Fitting a nanobody to a bacterial UPF0033 domain

The site on this bacterial UPF0033 domain-containing protein poses a mixed chemical problem. Its helices and an adjoining loop set nonpolar side chains beside lysines, an arginine and an aspartate, so a binder must cover greasy surface while accommodating charges that prefer water.

Target: MQTLDLTGLKCPLPILRAKKALATLDSGATLTILATDPGAPADFAAFCHHTGHELLQSSEANGVFTLVLKRK

Starting nanobody: QVQLQESGGGLVQPGGSLRLSCAASGFTVDEADMSWVRQAPGEGREWVSDILAGGDFTFYADSVKGRFTIARDNVKNTLYLLMDSLKSDDTAVYYCARRSEDDYGDSGLEFDHWGQGTQVTVSS

A model of the two together, with the target as the first chain:
Amino acid sequence: MQTLDLTGLKCPLPILRAKKALATLDSGATLTILATDPGAPADFAAFCHHTGHELLQSSEANGVFTLVLKRK
Amino acid sequence: QVQLQESGGGLVQPGGSLRLSCAASGFTVDEADMSWVRQAPGEGREWVSDILAGGDFTFYADSVKGRFTIARDNVKNTLYLLMDSLKSDDTAVYYCARRSEDDYGDSGLEFDHWGQGTQVTVSS
Repeated sequence: MQTLDLTGLKCPLPILRAKKALATLDSGATLTILATDPGAPADFAAFCHHTGHELLQSSEANGVFTLVLKRK
Repeated sequence: QVQLQESGGGLVQPGGSLRLSCAASGFTVDEADMSWVRQAPGEGREWVSDILAGGDFTFYADSVKGRFTIARDNVKNTLYLLMDSLKSDDTAVYYCARRSEDDYGDSGLEFDHWGQGTQVTVSS
């Protein structure tokens, strides 16, 4: 399991950084994203839908989104 | 040699539409993450939109979401920005840019190639 802290970053950086990190993972591995950009849950859902990665979890606590992606 | 050449800017009334073009040479436009970035007079550069390589995943700055559309035509090797519902705040020089895979910078404005820019003026 790998965690990528993208809190404080605004679009486009969360998607770009996550894309780079996913490219280093084997198929089936998970990446946990921490983000604060209000658009991040929708952006990552769309990104996973488009790319074929899975969005396994999307949750929010105290203004921090936790997004768990599974590399295709 | 990589080159990017923007065109299609001009003077438009609020509520109007424009289509910007960016002719690319020296690389295939779908093999790179491509961006539009704008700079208003006396302001820093502002990221507008990306289209990612290898597919057509697109995303936008909040300030233009729902009004602007990024697209590419791989036959013409050209990137487009379709701008609708233009406002005075959209007045800027618009740049086409190619992202590097190595570094996005702290602001997401690190690019390995830029065009010359095209002026868009929205006059009330």

Every structure and binding effect described here is computed by a predictive model, not measured.

At the start, the binder's framework Trp47 and CDR2 Phe59 cover target Cys11 and Pro12, while CDR2 Asp56 and Phe57 meet target His50. In CDR1, Asp33 forms a salt bridge with target Lys19, and CDR3 runs along target Leu16, Arg17 and Lys20. Each trial mutates the best design so far, the incumbent, and is compared with it.

Trial 1. D50R+F57T makes predicted binding much weaker. Binder Asp50 grazes target Pro12 and Leu16, and Phe57 lies against target Ala46, Phe47 and His50, but the variant cannot be placed reliably. Crowding by arginine or loss of the aromatic ring could be responsible.

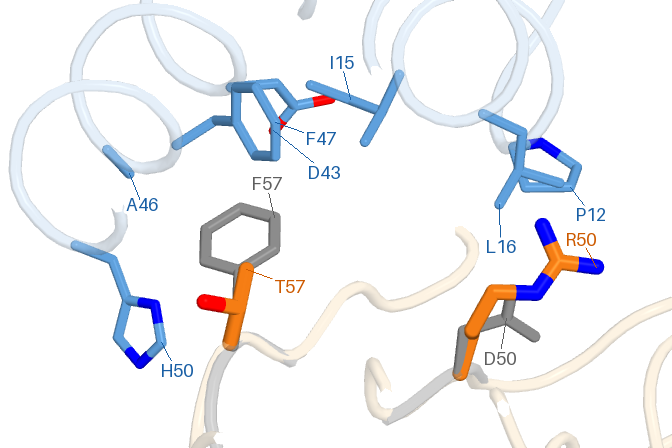
F57T and D50R laid onto the earlier pose near target Pro12, Leu16 and Phe47, with old side chains gray, new ones orange and target residues blue. Throughout, dashed lines are the polar contacts of just the one model drawn; the text follows the consensus of the predictions, so the two can differ.

Trial 2. With F57M+Y104I, predicted affinity increases, and the variant becomes the incumbent. Binder Met57 keeps target Ala46 and Phe47 but gives up His50, while Ile104 extends beyond target Leu16 to Arg17 and Lys20. Binder Phe59 trades target Leu16 for Asp43. Isoleucine may suit the hydrocarbon stems of the basic side chains, although either mutation could supply the gain.

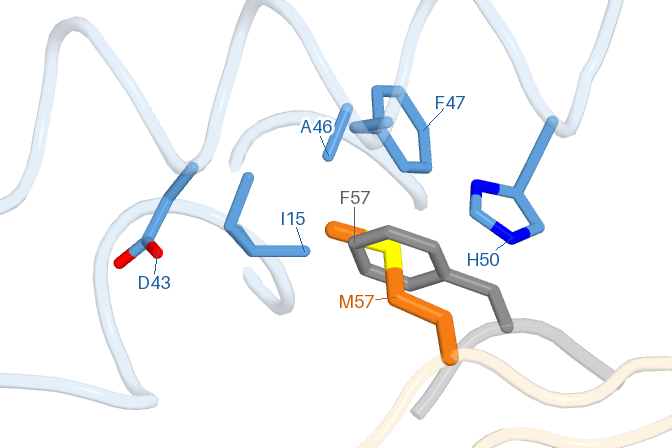
F57M beside target Asp43, Ala46, Phe47 and His50.

Trial 3. R99H+I104Y weakens the modelled interaction. Binder His99 only brushes target Leu16, where the longer arginine rested, and Tyr104 finds no lasting partner. The salt bridge from binder Asp106 to target Arg17 also disappears, and new contact between binder Leu109 and target Leu13 apparently cannot compensate.

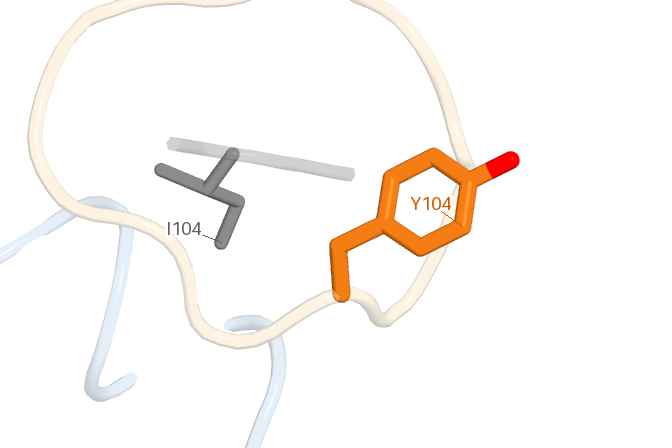
I104Y, with the old binder laid onto the new pose and no target residue near enough to draw.

Trial 4. After D33E+R99T+D106K, predicted affinity decreases sharply. No dependable pose emerges. The mutations alter the salt-bridge partners of target Lys19 and Arg17 and shorten the side chain covering target Leu16. Lysine facing Arg17 could be repelled, but the effects cannot be separated.

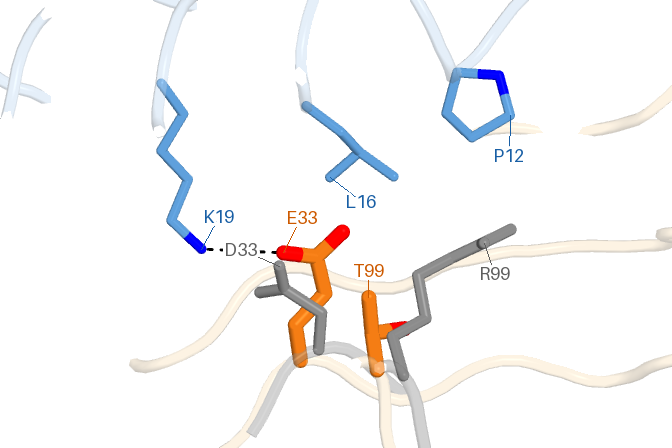
D33E and R99T near target Pro12, Leu16 and Lys19.

Trial 5. D33Y+F59G leaves predicted binding far weaker. The variant's placement is uncertain, so only the incumbent offers clues. Tyrosine lacks the charge that pairs with target Lys19, and glycine removes the ring that covers target Cys11, Pro12, Ile15 and Asp43.

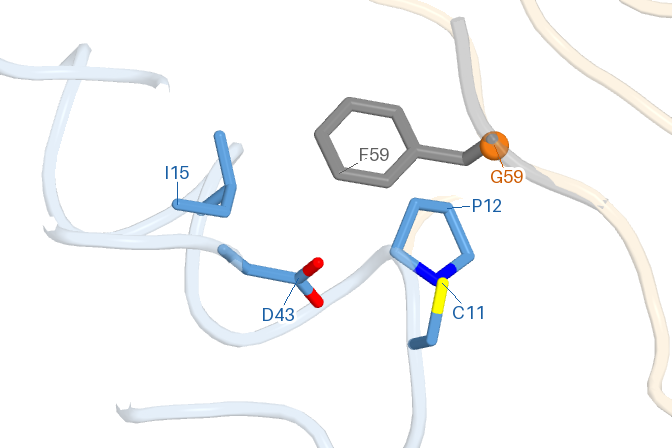
F59G laid onto the earlier pose, with target Cys11, Pro12, Ile15 and Asp43.

Trial 6. With D56Y+D102Y+G105S, the modelled interaction gets stronger, and all three are carried forward. Binder Asp56 has no stable contact by this stage, whereas Tyr56 lies against target Phe47, His50 and Thr51 and makes a backbone hydrogen bond to His50. Binder Tyr102 keeps the backbone bond to target Lys20, while Ser105 loses the one to target Arg17. The added aromatic packing is the likeliest explanation.

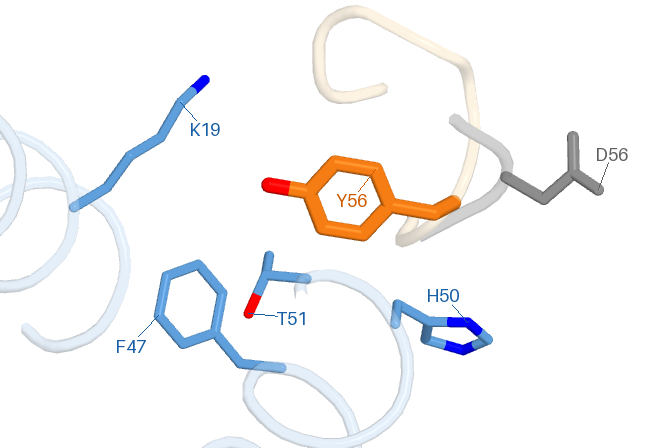
D56Y beside target Lys19, Phe47, His50 and Thr51.

Trial 7. Y56D+I104Y greatly decreases predicted affinity. Binder Asp56 lets go of target Phe47, His50 and Thr51. Binder Tyr104 adds contact with target Leu16 and a backbone hydrogen bond to Arg17, and binder Glu101 gains one to target Lys20, which suggests that the damage lies mainly in CDR2.

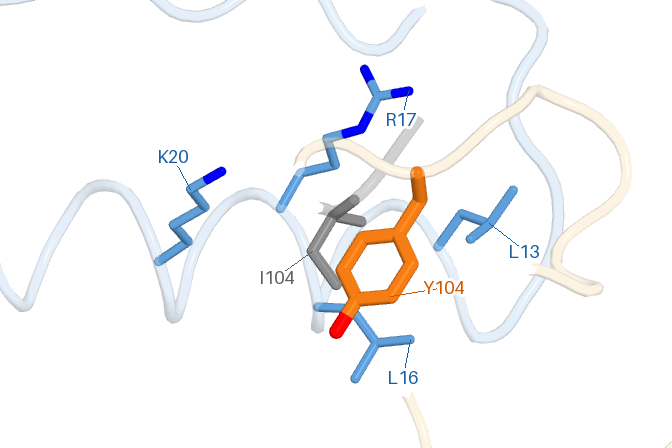
I104Y among target Leu13, Leu16, Arg17 and Lys20.

Trial 8. For E31D+Y56D, predicted binding is much weaker. Binder position 31 has no persistent contact with either acid in place, while Asp56 merely skims target His50. Because the accompanying mutation is conservative and out of contact, this is the clearest evidence that Tyr56 matters.

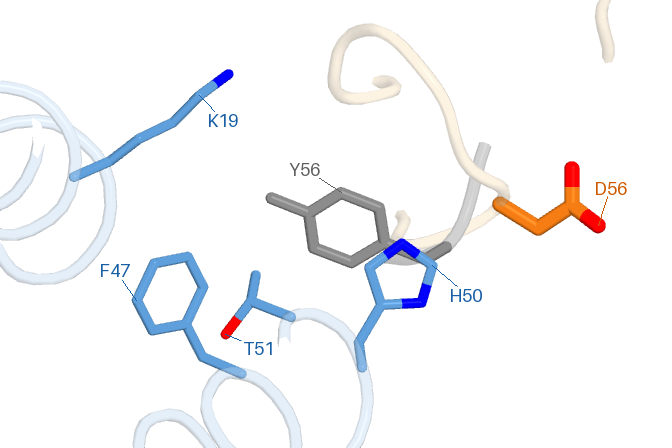
Y56D near target Phe47, His50 and Thr51.

Trial 9. D50N+I104N decreases predicted affinity. Binder position 50 stays in marginal contact, but Asn104 loses the packing against target Arg17 and scarcely reaches Lys20. Binder Leu109 gains target Pro12 and Leu13. A small amide may replace isoleucine poorly, though removing the charge at position 50 could also contribute.

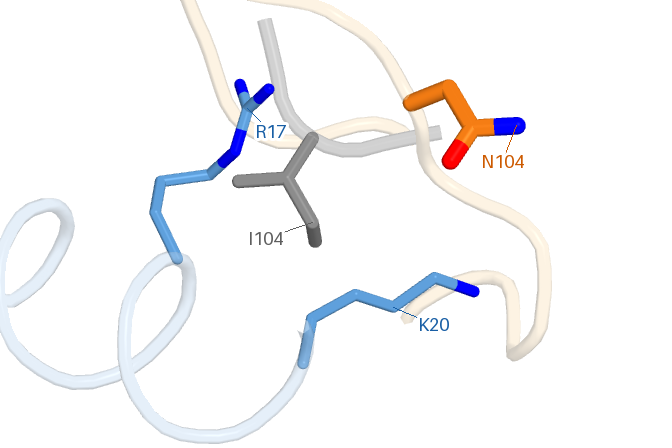
I104N near target Arg17 and Lys20, with the old binder laid onto the new pose.

Trial 10. Under Y56F+I104Y, the modelled interaction gets weaker. Binder Phe56 still touches target His50 and Thr51 but loses Phe47 and the backbone hydrogen bond. Binder Tyr104 exchanges packing against target Arg17 for a backbone bond, and Glu101 gains one to target Lys20. The hydroxyl of Tyr56 may help seat its ring, but it is not tested alone.

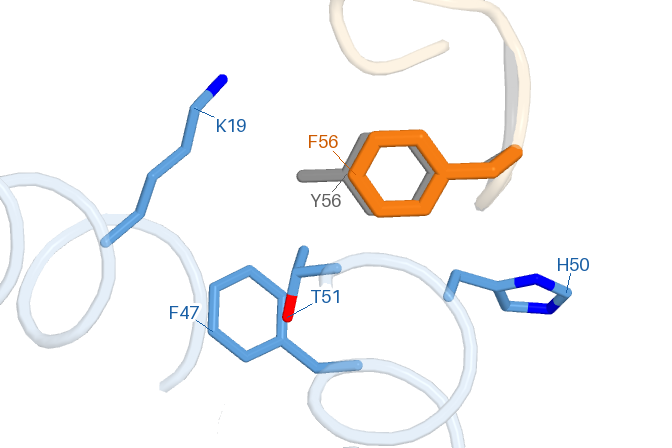
Y56F beside target Phe47, His50 and Thr51.

Trial 11. Y56D+M57F+D103E makes predicted binding far weaker. Binder Asp56 retains only the backbone bond to target His50, Phe57 trades target Asp43 for His50, and position 103 still grazes target Lys20. New contacts from binder Leu52 to target Lys19 and binder Phe59 to target Leu16 seem unable to replace the tyrosine.

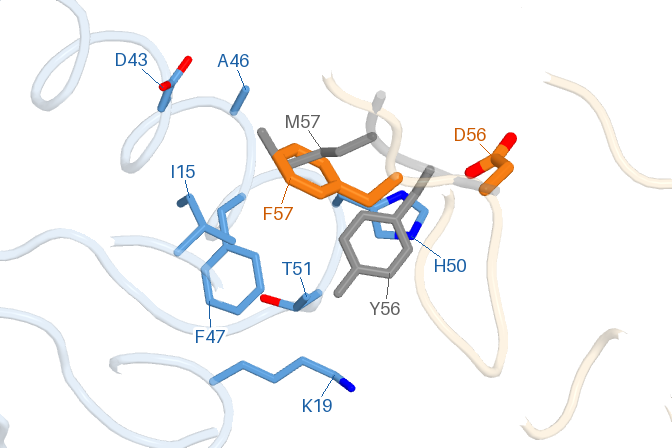
M57F and Y56D near target Asp43, Ala46, Phe47 and His50.

Trial 12. With L52F+M57L+I104Y, predicted affinity decreases steeply. Binder Phe52 fits against target Ile15, Leu16 and Lys19, Leu57 shifts from target Asp43 to His50, and Tyr104 meets target Leu16. Yet the unchanged binder Tyr56 loses target Phe47, Thr51 and its bond to His50. Reshaped neighbours may dislodge it, so local gains can mislead.

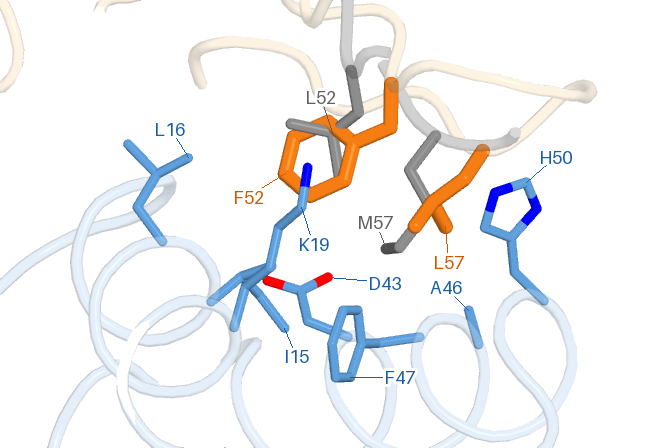
M57L and L52F among target Ile15, Leu16, Lys19 and Phe47.

Trial 13. Y56D+M57F+S107N weakens the modelled interaction greatly. Binder Asp56 hardly reaches target His50, and position 107 stays at the fringe of target Leu13. Binder Phe57 covers target Ala46, Phe47 and His50, but again a ring at 57 appears no substitute for one at 56.

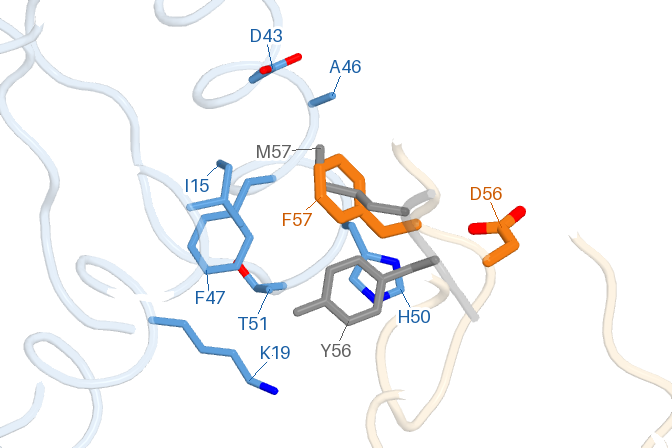
M57F and Y56D beside target Ala46, Phe47, His50 and Thr51.

Trial 14. After Y56F+R99H+I104Y, predicted binding is much weaker. Binder Phe56 again loses target Phe47 and the bond to His50, and binder His99 largely withdraws from target Leu16. Binder Tyr104 touches target Leu16 and Arg17, and Leu109 gains target Leu13. This variant differs from that of trial 10 only by R99H, so the larger drop suggests that Arg99 contributes.

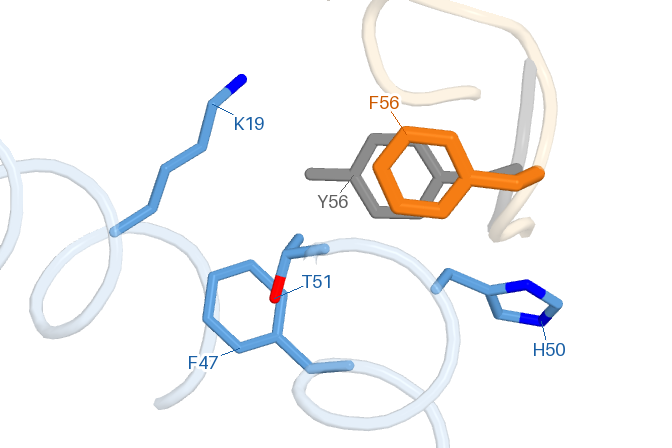
Y56F with target Lys19, Phe47, His50 and Thr51.

Trial 15. Y56L+D106Q+G108Y lowers predicted affinity. Binder Leu56 holds only target His50, and neutral Gln106 keeps target Leu9 but forfeits the salt bridge to Arg17, which binder Ile104 also releases. These losses probably outweigh the packing of binder Tyr108 against target Pro12 and Leu13.

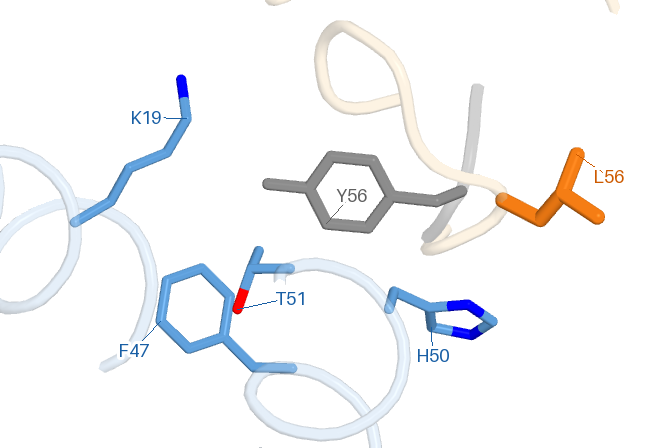
Y56L near target Phe47, His50 and Thr51.

Trial 16. With G108R+E110D, predicted binding is stronger, and both mutations join the incumbent. Where glycine only brushed target Leu13, binder Arg108 lies along it and hydrogen-bonds to the backbone of target Cys11. Binder Asp50 also settles against target Pro12. Position 110 has no regular contact before or after, so arginine's reach and hydrogen-bonding tip are the more plausible cause.

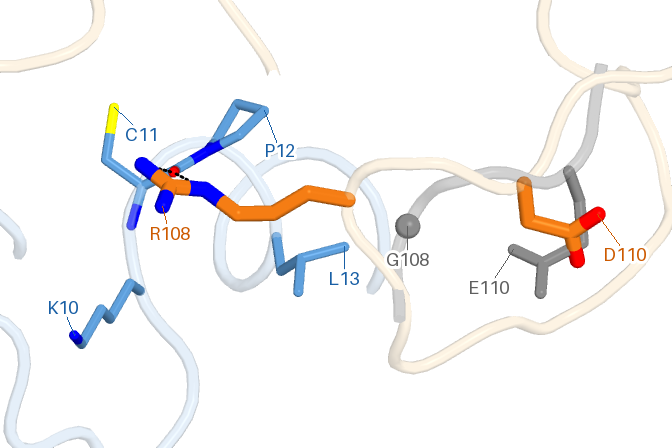
G108R and E110D with target Lys10, Cys11, Pro12 and Leu13.

Trial 17. E101A+D106F leaves predicted affinity about the same, so the incumbent stays. Binder position 101 still grazes target Lys20. Binder Phe106 gives up target Leu9 and the salt bridge but rests against target Arg17, while Ile104 loses target Lys20. An aromatic ring beside arginine may offset the lost charge pair.

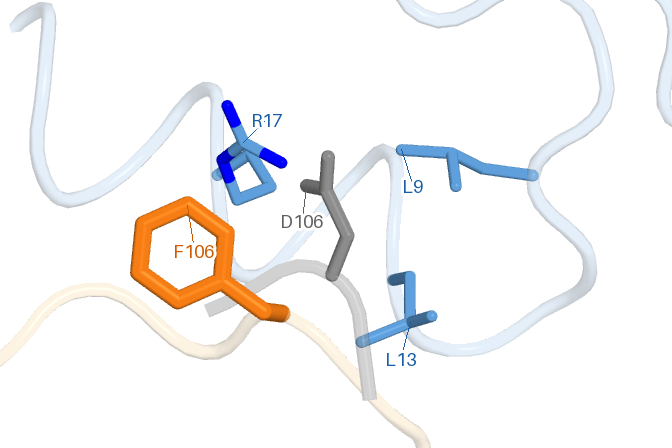
D106F beside target Leu9, Leu13 and Arg17.

The best design comes from trial 16 and carries D56Y+F57M+D102Y+Y104I+G105S+G108R+E110D. Its predicted binding is far stronger than that of the starting nanobody, and its interface is modelled with confidence.

Final nanobody: QVQLQESGGGLVQPGGSLRLSCAASGFTVDEADMSWVRQAPGEGREWVSDILAGGYMTFYADSVKGRFTIARDNVKNTLYLLMDSLKSDDTAVYYCARRSEYDISDSRLDFDHWGQGTQVTVSS

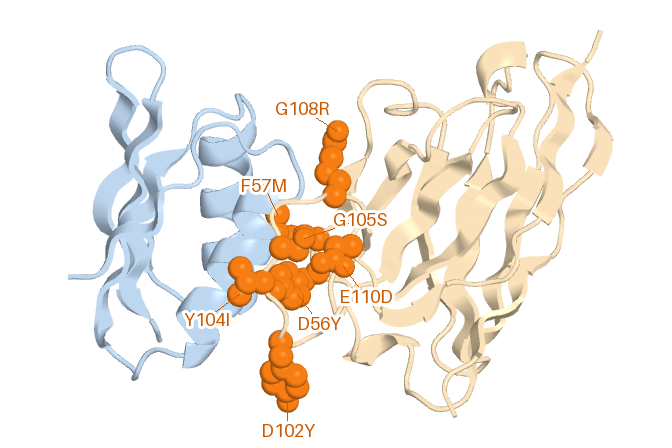
The final complex, with the target pale blue, the binder pale orange and side chains that differ from the start as orange spheres.

For this target, the predictions favor tyrosine at binder position 56, against target Phe47, His50 and Thr51, with flexible Met57 alongside. Aromatic binder Trp47 and Phe59 cover target Cys11 and Pro12, although Trp47 is never varied. In CDR3, they favor long Arg99 over target Leu16, aliphatic Ile104 against target Arg17 and Lys20, and Arg108 reaching the backbone of target Cys11. Acidic binder Asp33 and Asp106 pair with target Lys19 and Arg17 respectively, though phenylalanine appears tolerated at 106.

The predictions argue most clearly against aspartate at binder position 56. They also disfavor other replacements tried for that tyrosine, added bulk that may displace it, shorter side chains at 99, and removal of the acid at 33 or the ring at 59. Since every trial combines mutations, these preferences for individual positions remain inferences.